Biochemist: The target is 50S ribosomal protein L29 from Bacillota: MPDFTSEELSEAHRALLSTLHKCEKIDATKLGKSQQTLLERRIAALKVALTLIEKEQGQKEPGE

The starting nanobody, numbered sequentially, is: QVQLVETGGGLVQPGGSLRLSCTASGFDFGEGYVTWYRQAPGKQRELVAVIFTRDGWTNYTDSVRGRFTISRDNTKNMVYLQMNSLKPEDTAVYYCNVNLSNSWGQGTQVTVSS

A model of the two together, with the target as the first chain:
């Protein structure tokens, strides 16, 4: 059952990777404790999502 | 333009070990993540391991968990795949990739056979 096109996955990958980079640049030492926990959870979620996109895209035949 | 070079493959007996290396030109491994894939003849390419280089978070496909370790040397801009307890079903061409780019190296052949 097809869920997403390769183009949709590529666009999601680009957006999520960009968001991960922005989150990683936040200076967590300037956040309160609950804000630090939320940031950490967001970073963890982004890494899981990127890994799932890799699993889906990496199974497809390589193309140009 | 990113170029990826995989090295370290070879012929080993079952139960043996190999360490693969991934280098890239035109890309700083400190940004994003690196993935090892493998492709056996007649099969689809499959994800083997991933490392997010900033904090070292890793994940593995189930068939290699506990046997393979992905790691990075930030000072050398290199990523490794340590493969222990190798089995014949690990036979494949192994590729690394960065941030799911369209740039692929030629891979390195791993053959596990008596």
């Amino acid at each position: 059952m097809p869920d997403f096109t390769s183009e949709e996955l590529s666009e999601a990958h680009r957006a999520l990777l960009s968001t991960l980079h922005k989150c990683e640049k936040i200076d967590a030492t300037k956040l309160g404790k609950s804000q630090q926990t939320l940031l950490e959870r967001r970073i963890a979620a982004l890494k899981v999502a990127l890994t799932l996109i890799e699993k889906e895209q990496g199974q497809k035949e390589p193309g140009e | 333009q990113v170029q990826l070079v995989e090295t370290g493959g070879g012929l080993v007996q079952p139960g043996g070990s190999l360490r693969l290396s991934c280098t890239a030109s035109g890309f700083d491994f400190g940004e994003g993540y690196v993935t090892w894939y493998r492709q056996a003849p007649g099969k689809q390419r499959e994800l083997v391991a991933v490392i997010f280089t900033r904090d070292g978070w890793t994940n593995y496909t189930d068939s290699v968990r506990g046997r393979f370790t992905i790691s990075r040397d930030n000072t050398k801009n290199m990523v490794y795949l340590q493969m222990n307890s190798l089995k014949p079903e690990d036979t494949a061409v192994y590729y690394c990739n960065v941030n799911l780019s369209n740039s692929w190296g030629q891979g390195t052949q791993v053959t596990v056979s008596s």

All structures and outcomes here are computed predictions, untested by experiment.

The first candidate is Y33F. The binder's Y33, in CDR1, hydrogen-bonds to target H13 and E54 and rests against L17, L50 and E54. Is binding predicted to improve?

Structural biologist: Yes, and this becomes the baseline. The pose shifts, F33 also reaches target L20 and K47, and binder T35 hydrogen-bonds to E54. This leucine-rich patch probably prefers a ring without a hydroxyl.

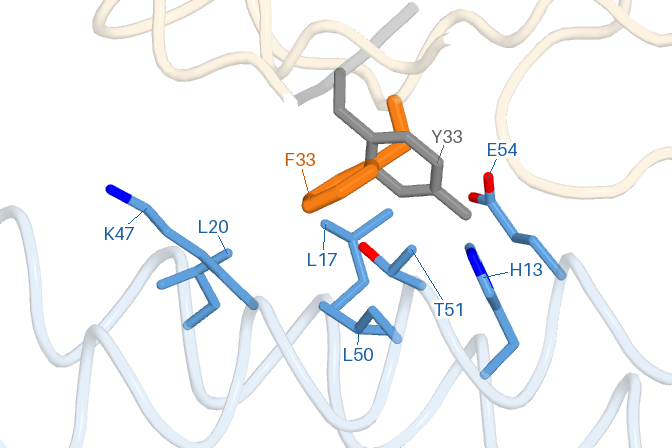
Y33F near target L17, L20, L50 and E54, with the old side chain gray, the new orange and target residues blue. In every panel, a dashed line is a polar contact in that particular model; a bond that most other predictions lack is treated as absent in the text.

Biochemist: F33Y+L100D restores the hydroxyl and replaces a CDR3 leucine touching target H13, E54 and Q57. What would you anticipate?

Structural biologist: A large predicted decline. No reliable pose emerges, so contacts cannot apportion the blame.

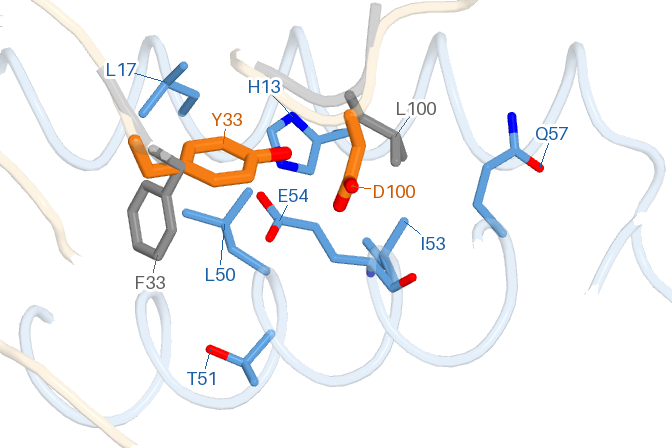
F33Y+L100D laid onto the earlier pose, near target H13, L17 and E54.

Biochemist: N99S+L100D changes that leucine along with its neighbor, which touches target L17. Is it a modelled improvement?

Structural biologist: Yes, and both changes carry forward. S99 hydrogen-bonds to target H13 and, through a backbone contact, Q57, while D100 only grazes S10. Serine may fit this polar spot better, though neither change is isolated.

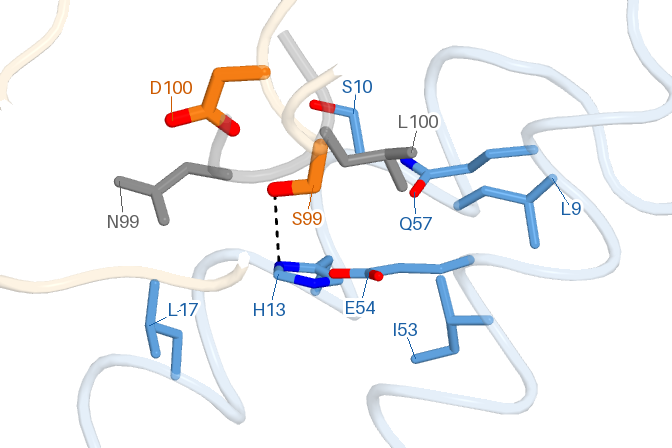
N99S+L100D near target S10, H13 and Q57.

Biochemist: Next is G32S+W57Y+D100E. Binder G32 and D100 skim target L17 and S10, respectively, and W57 in CDR2 lies against K47. True or false: predicted binding weakens.

Structural biologist: False; it tightens, giving a new baseline. Y57 stays against target K47, S32 has no stable contact, and E100 brushes L17. Elsewhere, binder E31 settles against H21 and R45 forms a salt bridge with E61, so the benefit may be indirect.

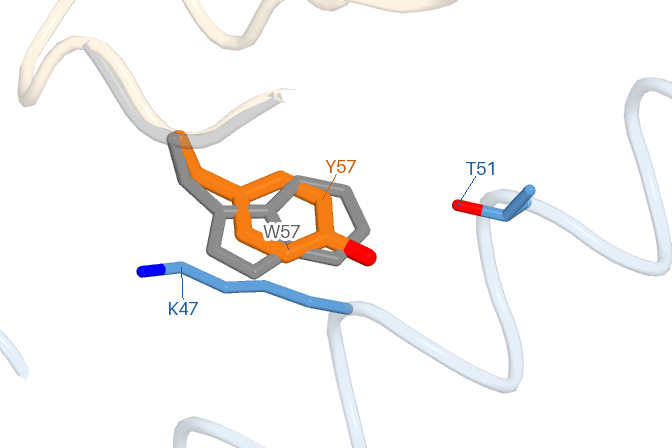
W57Y near target K47 and T51.

Biochemist: Binder E31 hydrogen-bonds to target H21, Y57 meets K47, and S99 touches H13 and hydrogen-bonds to Q57. Does E31T+Y57W+S99E help or spoil binding?

Structural biologist: It is predicted to spoil it badly, leaving no dependable pose. Losing the small serine may matter, but three changes are mixed together.

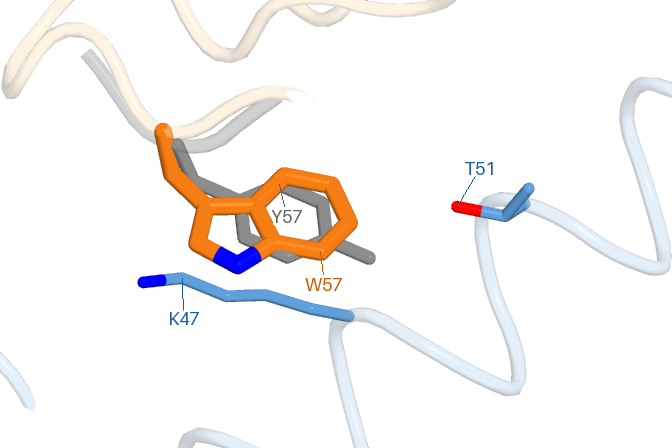
Y57W laid onto the earlier pose, near target K47 and T51.

Biochemist: V50H+E100M replaces two marginal contacts: CDR2's V50 with target T51 and E54, and E100 with L17. Does it bind better?

Structural biologist: No, far worse in the model. Yet H50 hydrogen-bonds to target T51 and E54, and M100 touches L9, H13, I53, E54 and Q57. Binder F33, Y37 and Q44 each lose a contact, so the added bulk may unsettle the surrounding fit.

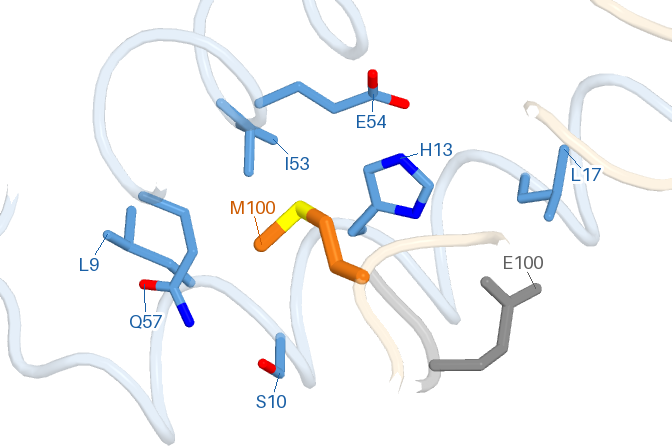
E100M near target L9, H13, I53 and Q57.

Biochemist: What would you expect from E31N, where the CDR1 glutamate leans on target H21 and hydrogen-bonds to it through backbone and side chain?

Structural biologist: Essentially no predicted change, so the baseline stands. N31 still touches H21 and keeps the backbone bond, suggesting that the charge and side-chain bond are dispensable.

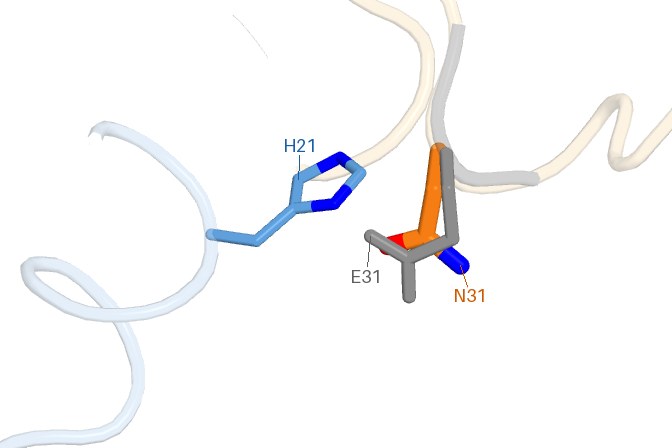
E31N beside target H21.

Biochemist: Binder F33 spans target L17, L20, K47, L50 and E54, while S99 sits by H13 and Q57. Is F33L+S99V an improvement?

Structural biologist: No, a severe computed regression, without a credible pose. Leucine lacks the broad ring and valine lacks the hydroxyl; either loss could matter.

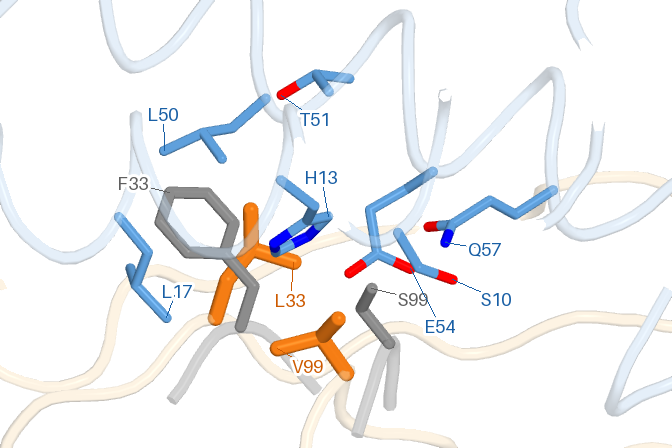
F33L+S99V near target H13, L17, L50 and Q57.

Biochemist: Y57L replaces the ring lying against target K47. True or false: the modelled binding is less tight.

Structural biologist: True, by a wide margin. L57 still touches K47, and binder F52 now does too, so the contacts alone don't explain it. An aromatic face may suit lysine's long chain and positive charge better.

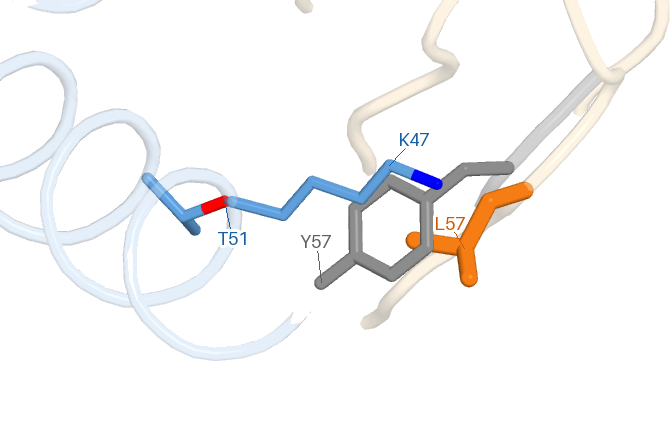
Y57L near target K47 and T51.

Biochemist: F33L+S99L puts leucines in place of the ring on the target's hydrophobic patch and the serine bonded to Q57. Helpful or harmful?

Structural biologist: Very harmful, by prediction, with no trustworthy pose. Leucine at 99 doesn't rescue F33L, but their individual costs remain unknown.

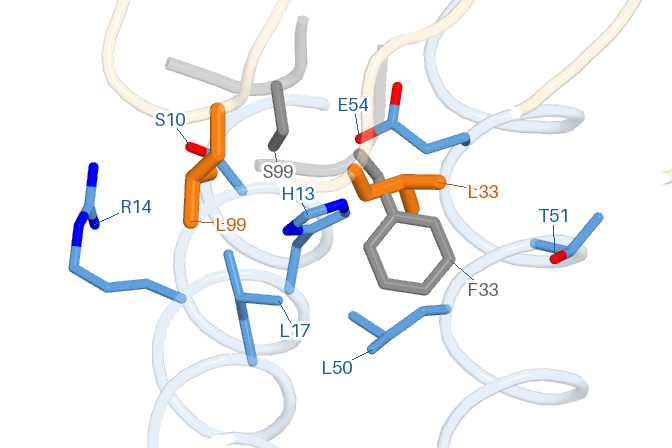
F33L+S99L near target H13, L17 and L50.

Biochemist: Y57W+S99D enlarges the ring beside target K47 and puts a charge beside H13 and Q57. Is binding better?

Structural biologist: No, it is predicted to be much worse, and the pose is unresolved. Earlier baselines accommodate W57, so I suspect the aspartate.

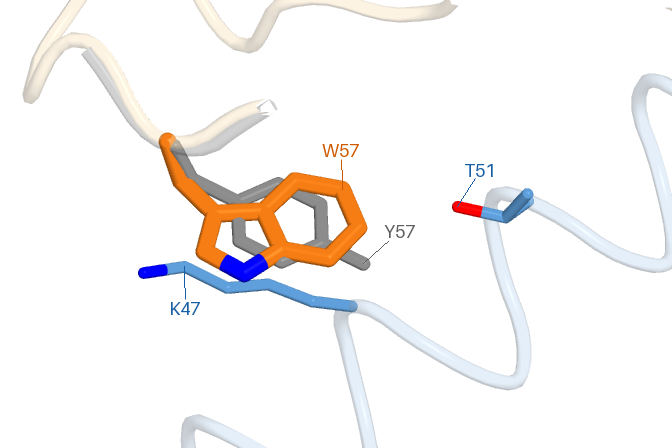
Y57W laid onto the earlier pose, beside target K47 and T51.

Biochemist: What do you anticipate for F33Y alone, where the ring covers target L17, L20, K47, L50 and E54?

Structural biologist: A predicted decline. Y33 keeps the last three but loses L17 and L20, supporting the idea that the hydroxyl draws the ring away from those leucines.

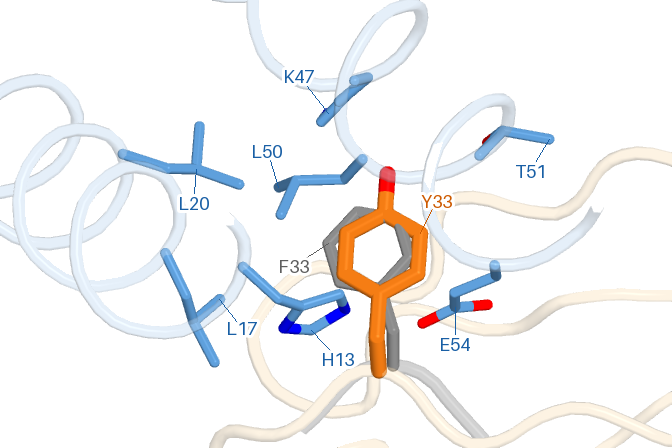
F33Y near target L17, L20, K47 and L50.

Biochemist: Binder D55, in CDR2, forms a salt bridge with target K47 but sits near the like-charged E24. S99 bonds to Q57, and S103 grazes P62. Is D55K+S99I+S103D an improvement?

Structural biologist: No, a major predicted regression, with no convincing pose. Lysine could repel target K47 and isoleucine cannot replace serine's side-chain bond, but the cause is uncertain.

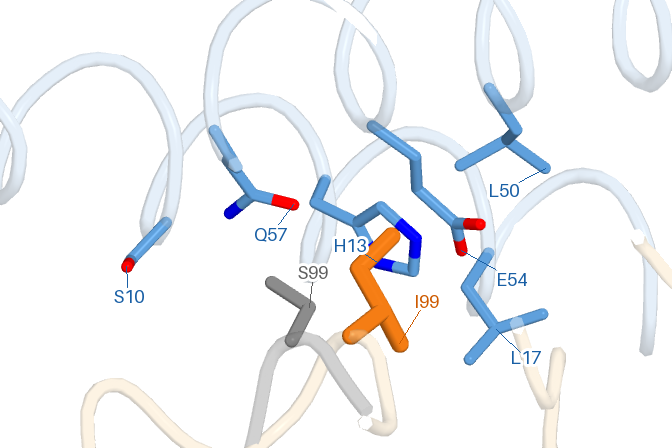
S99I laid onto the earlier pose, near target H13 and Q57.

Biochemist: V50N+Y57W changes the valine skimming target T51 and E54 and the ring against K47. True or false: binding weakens.

Structural biologist: False; it is predicted to strengthen, and both changes enter the baseline. N50 hydrogen-bonds to T51 and E54, while W57 keeps the K47 contact. Asparagine may supply histidine's bonds with less crowding, though tryptophan could share the credit.

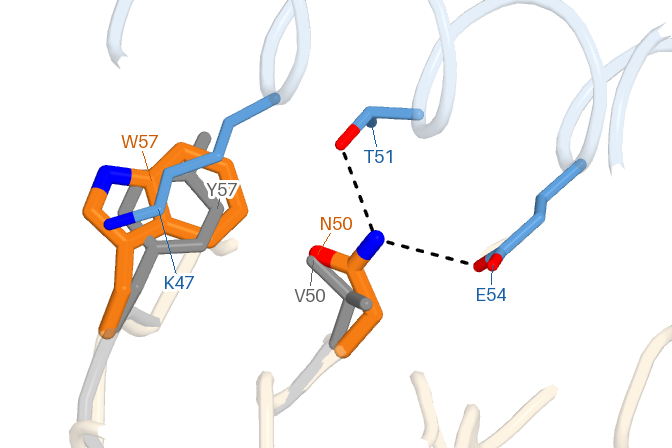
V50N+Y57W near target K47, T51 and E54.

Biochemist: On this baseline, does E31T+S99E help or hurt? The old residues contact target H21, and H13 and Q57, respectively.

Structural biologist: It hurts predicted binding. T31 preserves the H21 contacts and E99 hydrogen-bonds to target S10 and Q57, but binder W104 loses its bond to the backbone of K60. The longer glutamate may displace that end of the interface.

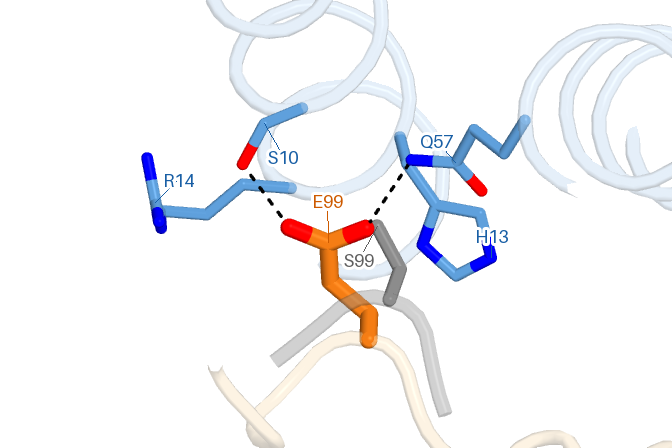
S99E near target S10, H13 and Q57.

Biochemist: D55H removes the acid paired with target K47 and close to E24. Does that bind better?

Structural biologist: No, worse in the prediction. H55 touches and hydrogen-bonds to E24, but the salt bridge goes, and binder E31 and F33 loosen from H21 and K47. The bridge apparently outweighs the nearby repulsion.

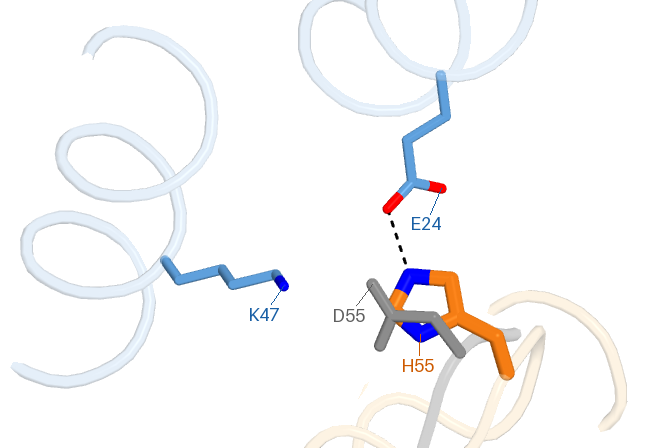
D55H near target E24 and K47.

Biochemist: F33V+N50R replaces the ring over target L17, L20, K47 and L50 and the asparagine bonded to T51 and E54. What would you expect?

Structural biologist: A steep predicted decline. R50 bonds to T51 and forms a salt bridge with E54, but V33 keeps only L17 of its old partners, meeting H13 and E54 instead. Binder E31 also loses its backbone bond to H21. Lost ring coverage, arginine's bulk or both may be responsible.

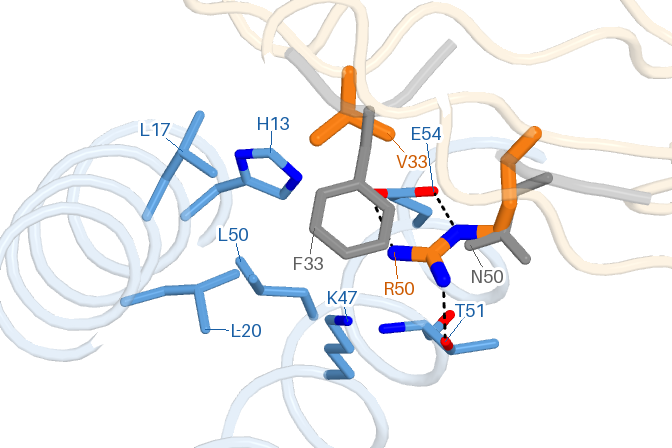
F33V+N50R near target L17, L20, T51 and E54.

Biochemist: Which design is best overall?

Structural biologist: The V50N+Y57W candidate, predicted to bind far better than the start, with a confidently modelled interface. Its net changes are G32S+Y33F+V50N+N99S+L100E: QVQLVETGGGLVQPGGSLRLSCTASGFDFGESFVTWYRQAPGKQRELVANIFTRDGWTNYTDSVRGRFTISRDNTKNMVYLQMNSLKPEDTAVYYCNVSESNSWGQGTQVTVSS

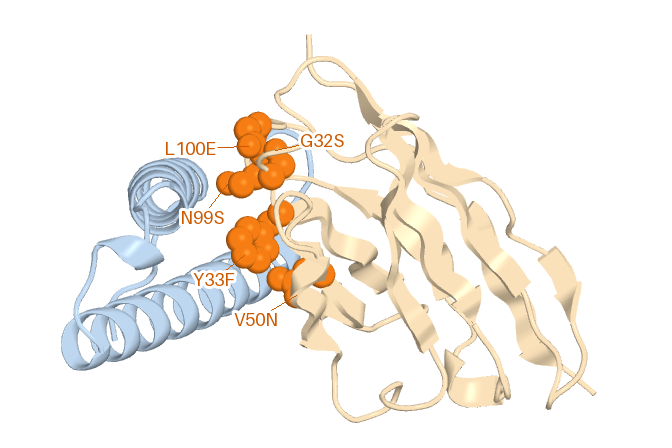
The final complex, target pale blue and binder pale orange, with side chains that differ from the start as orange spheres.

Biochemist: What does this target want from a binder?

Structural biologist: The predictions favor aromatic rings over the target's helices: phenylalanine at binder position 33 across L17, L20 and L50, with F52 alongside, and tryptophan or tyrosine at 57 against K47. Around them they favor compact polar residues, with N50 bonding to target T51 and E54 and S99 to Q57. Binder D55 and R54 pair with target K47 and E24, while T35, Y37 and W104 add hydrogen bonds to E54 and the backbone of K60. Position 31 accepts glutamate or asparagine beside target H21.

They disfavor a hydroxyl on the ring at 33, leucine at 57 and losing the acid at 55. Aliphatic residues at 33, bulky ones at 50 and replacements for S99 also fare poorly, though only ever in combination with other changes. Extra contacts at one position are a poor bargain when they loosen the rest.